Designing a nanobody against an archaeal OB domain protein

The target is an OB domain-containing protein from Archaea, and the sequence used here may be only one domain of it. The site combines residues on its strands, including asparagine, glutamine, arginine and tryptophan, with tyrosine, threonine and leucine on nearby loops. The binder is a nanobody (VHH) of 116 residues.

Target sequence: MANKRARRRGILKSSVQRLQVKDLKPNRPINRLDLIVLRVYPRRLIYSETYTGPVAAACGRDETGLVGIILWNEQIDLIRIGDIIRFESGWCQMRDGELVVSTGLHGKLRIIDR

Starting binder sequence: EVKLVESGGGLVQPGGSLRLSCAASGSGVIFGAMGWYRQTPGKQRDLVADIYRDGKATYGDSVKGRFTISRDNTKNTVYLQMNSLKPEDTAVYYCYGDDEYVGPYWGQGTQVTVSS

Folding the sequences together gives this model.
């Protein structure tokens, strides 16, 4: 019927796709991205139509490159330098000519190694 | 609260045209990018097109030259003109608006069906 090679390729294409930093593009969802946290910058208070509260930028990497991270509210206190963190159902944006990633409204961020 | 409402979907014959609209309700929200994804059953959502407030646009390879995205920043509305429609364009089309702080909002989707 279906050969093993075709089924395995289909299964791989249909499973949760793990992205690398080199694969990120702006205005794209992130199924799964793992980063080591390199730096967390001081938080700022933001007042906007969609969000009021603290926001912090951070920097992370994988083996393919560096990327900015946006953290909100309790996420800021969760994350420490050196953590390996995982975004699931996240979002990639372009900010001031640089790519950044975040959970967006519906994504998840968790620590997978500390 | 902030909602994205799509309109303009429907049934059209191959070679025909449709114009999709998506308006943001919830005053004061500012989207950096707005755009469209589409999805067929059993497949991932694919980028159709998006556009920034300054008019810079990106198109998926399969729609370049046939679709045109535009936006009206004063109405917080994005439009997709779809020309030369093909059966493979059949999908649910989802509007999105990318908020600077919380990321994307998504509409509920509008069905486009291209069939004889």

Every structure and change in binding described here comes from computational prediction, not measurement. Residues are numbered sequentially along each chain, with no antibody numbering scheme.

In the starting model, the binder's Y37, D50, Y52 and Y96 gather around target N27, while its Y96, D98, P104 and W106 lie against target W91. The intervening stretch of CDR3 reaches target Q93 and R95 and the loop residues T50, Y51 and L105. Each mutant is compared with the parent sequence, meaning the best design at that point.

Mutant 1. With D98A introduced, the predicted affinity of the binder for the target falls. This CDR3 aspartate hydrogen bonds to target W91 and Q93 and packs against them, whereas alanine only grazes W91. The neighbouring loop also adjusts, with the backbone hydrogen bond to target Q93 passing from binder D99 to E100. A methyl group is probably too small to cover this patch, although the change removes bulk and polarity together and cannot tell their roles apart.

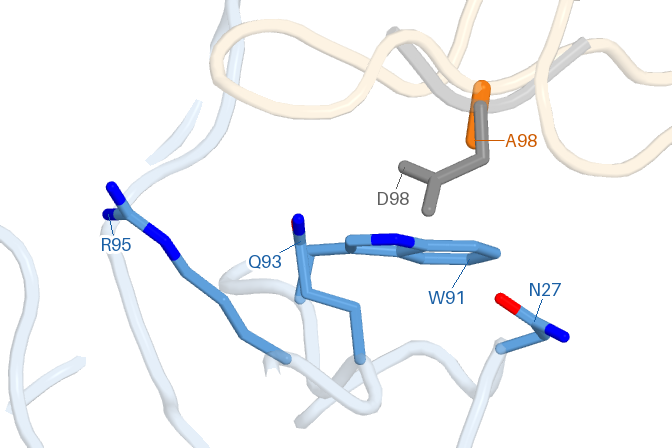
D98A beside target N27, W91, Q93 and R95, with the old side chain in gray, the new one in orange and target residues in blue. Each close-up shows one of several predicted models, with close polar atoms joined by dashes; some don't hold up in repeat predictions, and the text doesn't count them.

Mutant 2. If Y96E is tested, it should come out far behind the parent sequence. The tyrosine, at the base of CDR3, packs against both target N27 and W91. Glutamate keeps only the W91 contact, and binder Y37 trades its packing on target P29 for W91. The likely cost is the loss of a broad ring that spans the two target residues, perhaps compounded by placing a charge where it is partly shielded from water.

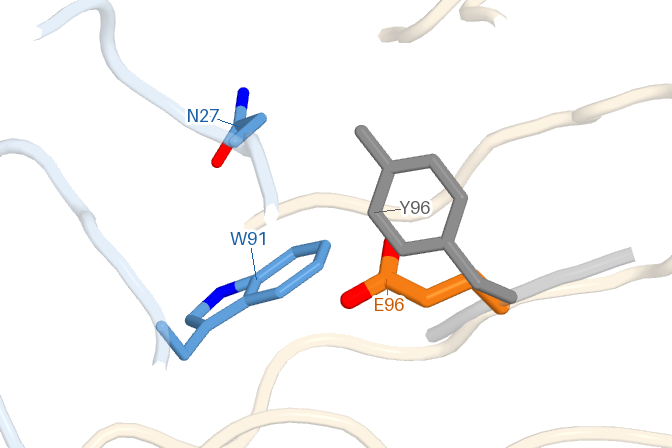
Y96E with target N27 and W91.

Mutant 3. Here Y52K is examined, and predicted binding is greatly diminished by it. The CDR2 tyrosine hydrogen bonds to target N27, but lysine finds no lasting contact with the target. Binder Y96 also loses its packing on N27, and binder E100 its packing on target R95. Lysine can donate hydrogen bonds, yet its flexible chain seems a poor substitute for a rigid ring that holds a hydroxyl in place.

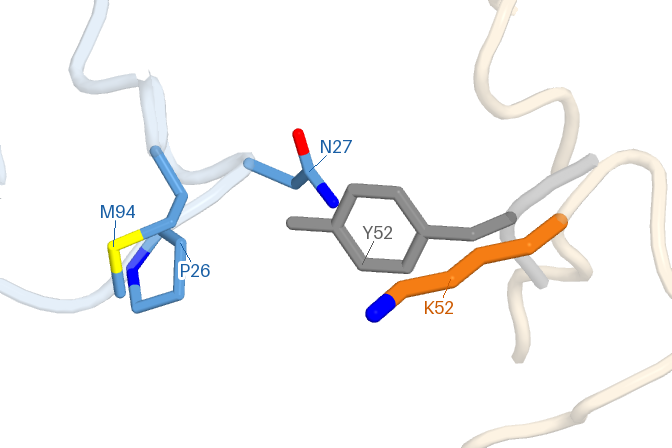
Y52K near target P26, N27 and M94.

Mutant 4. Introducing Y96D lowers the computed affinity. Where tyrosine lies against target N27 and W91, the short aspartate leaves N27 and hardly reaches W91. Binder Y37 again moves its packing from target P29 to W91, which apparently does not make up for the missing ring. The contacts do not explain why aspartate costs less than glutamate.

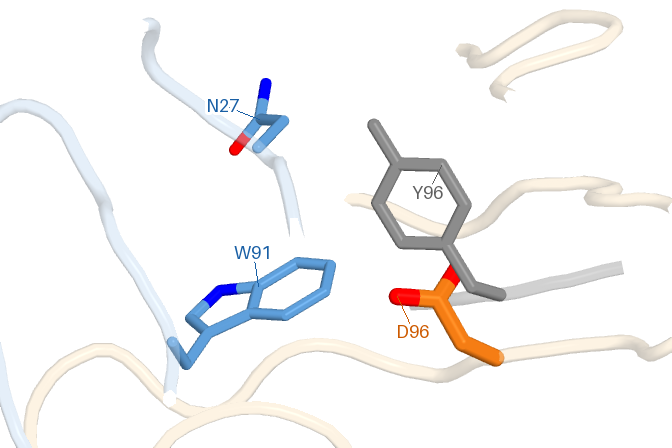
The Y96D change next to target N27 and W91.

Mutant 5. D98E is expected to finish well behind the parent sequence. Glutamate retains the hydrogen bond to target W91 and the packing on Q93, but gives up the hydrogen bond to Q93 and the packing on W91. Binder Y96 also comes away from target N27, and the backbone of binder Y101 loses its hydrogen bond to target W72. Since the charge is unchanged, the extra methylene is the probable cause, suggesting that this position has little room for a longer side chain.

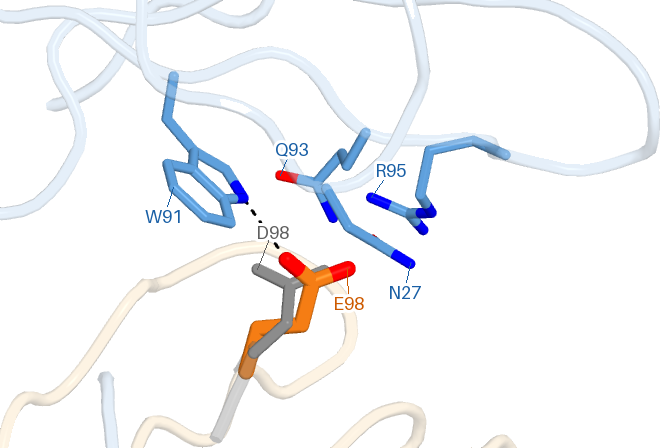
D98E among target N27, W91, Q93 and R95.

Mutant 6. The change Y96R sharply weakens predicted binding. The tyrosine's packing on target N27 and W91 has no counterpart to inspect, because the mutant cannot be placed on the target with any confidence. Arginine can stack on tryptophan in other settings, but here its length and charge may be hard to accommodate. Without a reliable structure, that explanation remains tentative.

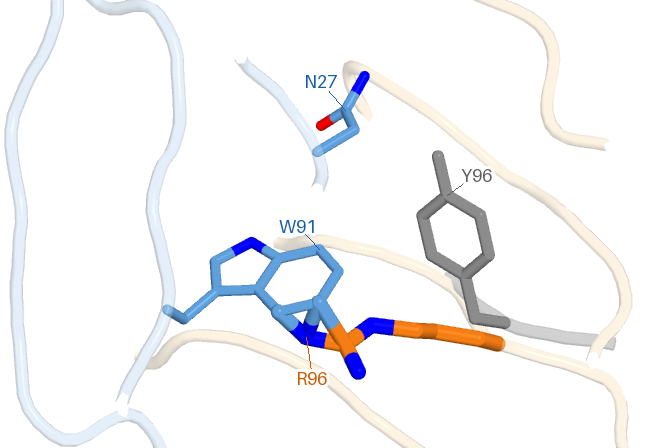
Y96R shown with target N27 and W91.

Mutant 7. With V102H in place, the modelled affinity drops. This CDR3 valine packs on target Y51 and L105 and forms a backbone-to-backbone hydrogen bond with L105. Histidine keeps the packing, extends it to target W72 and hydrogen bonds to the backbone of target T50, while the backbone bond to L105 passes to binder G103. The added contacts do not account for the decline. One possibility is that the polar imidazole pays more for leaving water than it recovers among these largely nonpolar side chains.

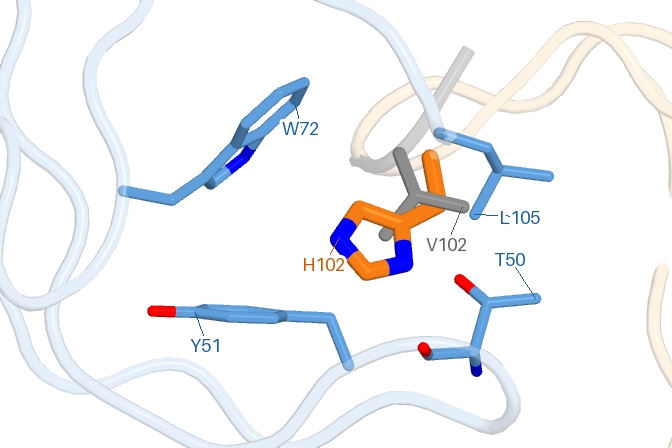
V102H against target T50, Y51, W72 and L105.

Mutant 8. If Y96V is made, it should trail the parent sequence by a wide margin. Valine packs on target W91 but lacks the tyrosine's contact with N27. Elsewhere, binder D50 gains a salt bridge with target R28, and binder E100 loses its packing on target R95. Being hydrophobic is evidently not enough at position 96, which seems to need the reach and flat face of a ring.

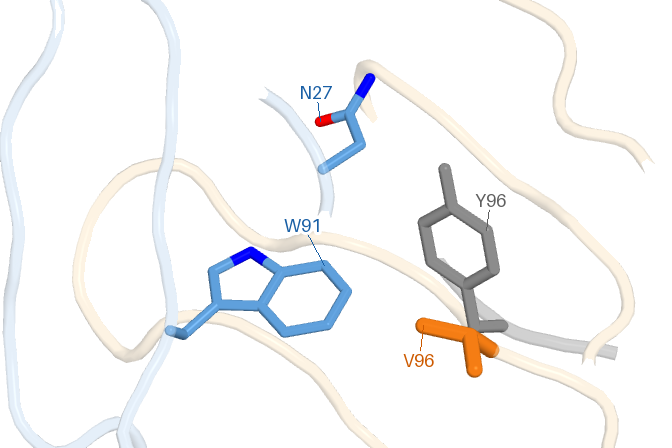
Y96V alongside target N27 and W91.

Mutant 9. Here the change is Y96N, and predicted binding is reduced by it. Asparagine packs on target W91 but not on N27, and binder Y37 shifts its packing from target P29 to W91, as it does with the acidic replacements. Because this side chain is neutral, charge alone cannot explain the losses at position 96. The shared feature is that none of these replacements is seen to span N27 and W91 as tyrosine does.

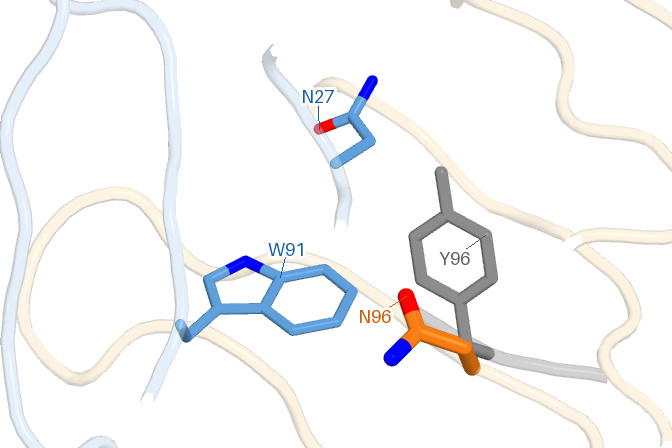
Y96N with target residues N27 and W91.

Mutant 10. Once A33N is introduced, the predicted affinity falls steeply. The CDR1 alanine only brushes target N27, and the larger asparagine packs against it. At the same time, binder Y96 loses its own contact with N27, binder L47 comes off target R28 and binder E100 stops packing on target R95, although binder D50 gains a salt bridge with R28. The space around N27 is probably already well filled, so added bulk disturbs better contacts than it makes.

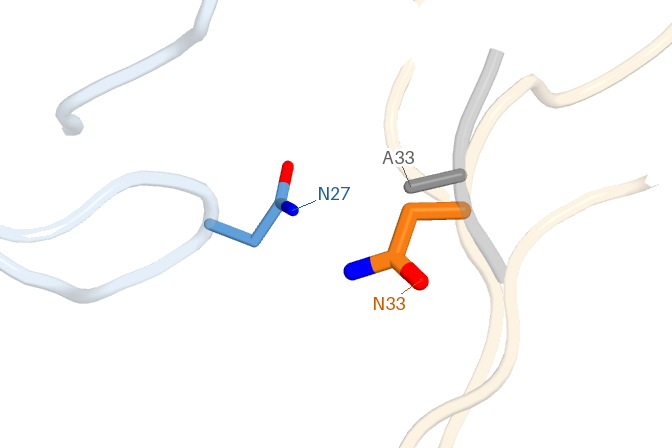
A33N beside target N27.

Mutant 11. Y52R should rank behind the parent sequence in binding. Like lysine, arginine gives up the tyrosine's hydrogen bond to target N27 and settles on no other partner. The loss is smaller than with lysine, perhaps because the surrounding contacts survive and binder Q44 gains a hydrogen bond to target N31. Both results suggest that a long, positively charged side chain cannot do the tyrosine's job.

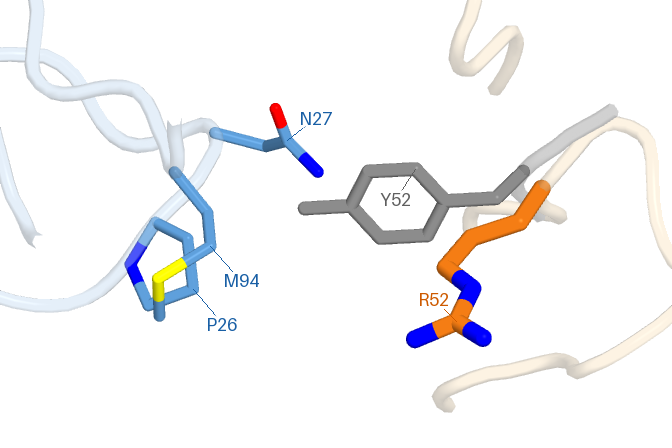
Y52R near target P26, N27 and M94.

Mutant 12. The change V102A diminishes computed binding. Alanine preserves the backbone hydrogen bond with target L105 and still packs on that residue, but it no longer reaches target Y51. No other contacts change, which makes this a fairly clean comparison. It suggests that position 102 needs enough nonpolar bulk to touch Y51 as well as L105.

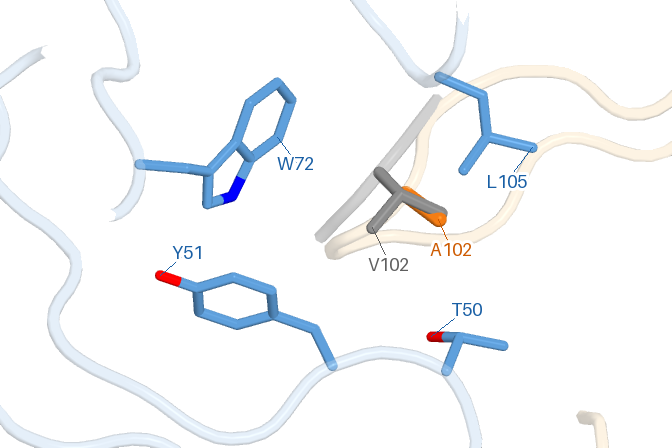
V102A with target T50, Y51, W72 and L105.

Mutant 13. With Y105K introduced, the expected affinity declines. The binder's tyrosine, at the end of CDR3, packs on target T50 and L105, whereas lysine leaves T50 and makes only glancing contact with the leucine. The backbone hydrogen bond from binder Y101 to target W72 is also lost. A thin, charged side chain probably cannot cover these two target loops as a broad ring does.

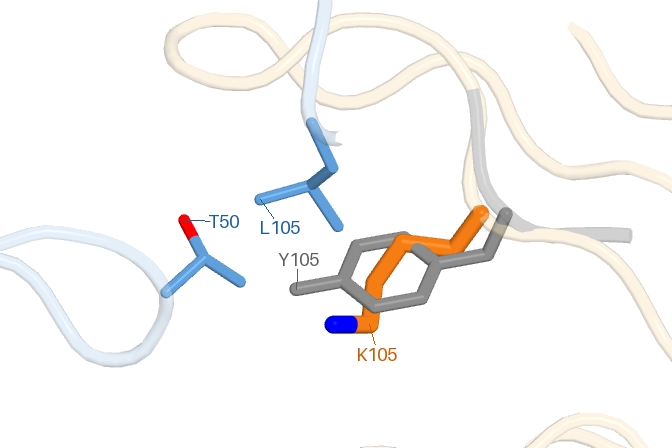
Binder Y105K next to target T50 and L105.

Mutant 14. If Y96F is tested, it should come out ahead of the parent sequence. Phenylalanine keeps the packing on both target N27 and W91, and the improvement comes despite binder L47 losing its contact with target R28. The tyrosine hydroxyl has no hydrogen bond to the target, so removing it may spare the cost of burying a polar group while preserving the useful ring. Y96F is carried forward into the new parent sequence.

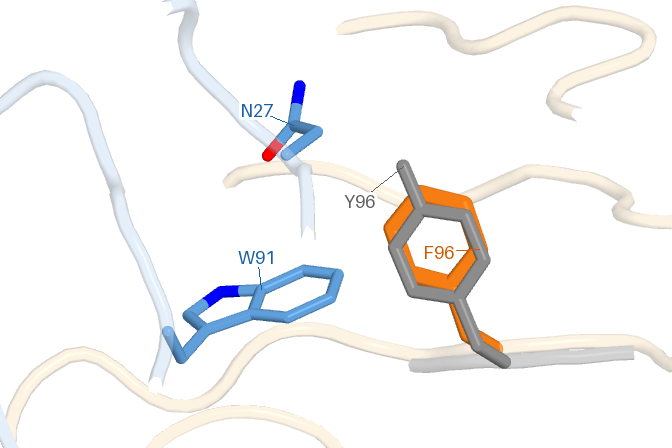
Y96F against target N27 and W91.

Mutant 15. Here D98V is examined on the Y96F background, and predicted binding is enhanced by it. In this parent sequence, aspartate hydrogen bonds to target W91 and Q93 and packs on W91. Valine forgoes the hydrogen bonds but packs on both residues, and the backbone of binder E100 gains a hydrogen bond to Q93. Taken with the alanine and glutamate mutants, both made with Y96 still present, this suggests that a compact side chain that fills the space matters more than a carboxylate. D98V is kept, and the parent sequence becomes Y96F+D98V.

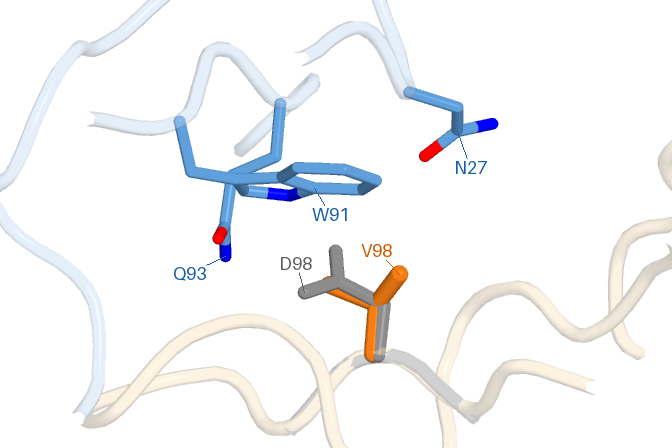
D98V with target N27, W91 and Q93.

Mutant 16. With V102F added, the predicted affinity stays about level. Phenylalanine keeps the valine's packing on target Y51 and L105 and also reaches T50 and W72. Binder Y101 gains a hydrogen bond to target R95, while binder D99 loses its packing on T50, so gains and losses may cancel. The position appears to tolerate a nonpolar ring without profiting from it, and the parent sequence retains valine.

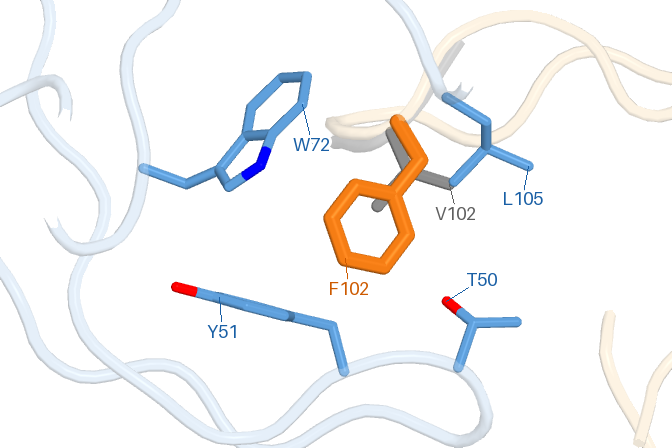
V102F among target T50, Y51, W72 and L105.

The best design overall is Y96F+D98V. It is predicted to bind far better than the starting nanobody, and its interface is modelled with confidence.

Final binder sequence: EVKLVESGGGLVQPGGSLRLSCAASGSGVIFGAMGWYRQTPGKQRDLVADIYRDGKATYGDSVKGRFTISRDNTKNTVYLQMNSLKPEDTAVYYCFGVDEYVGPYWGQGTQVTVSS

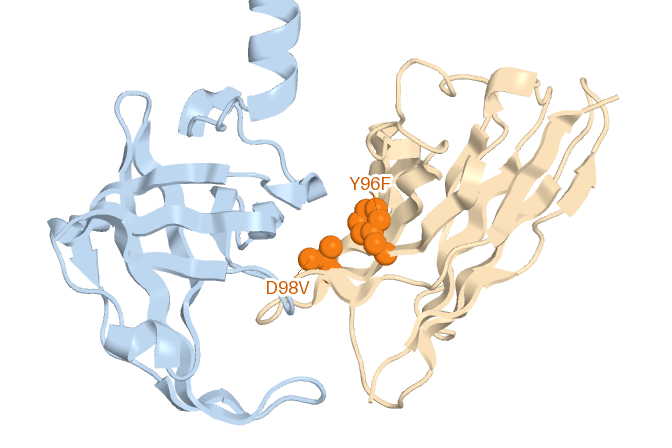
The whole final complex, with the target in pale blue, the binder in pale orange and the side chains that differ from the start as orange spheres.

The predictions favor a binder that covers target W91 with closely fitted nonpolar side chains and keeps its hydrogen bonds around target N27. Binder position 96 does best with an aromatic ring spanning those two residues, phenylalanine ahead of tyrosine. Position 98 does best with the compact, branched valine against target W91 and Q93. Around target N27, the models favor tyrosine at binder position 52 and a small residue at 33. On the target loops, binder position 102 suits valine or phenylalanine against Y51 and L105, and position 105 suits tyrosine against T50 and L105. Binder Y37, D50, D99, E100, Y101, P104 and W106 also contribute to the final interface, including a salt bridge from E100 to target R95, but their preferences are untested.

The same predictions argue against replacing the aromatic residues at binder positions 52, 96 and 105 with charged ones, shrinking 96, 98 or 102, lengthening 98, enlarging 33 or placing histidine at 102. An extra contact or hydrogen bond is not in itself a sign of progress here, and the favored changes are those that remove polar groups near target W91 while keeping the fit.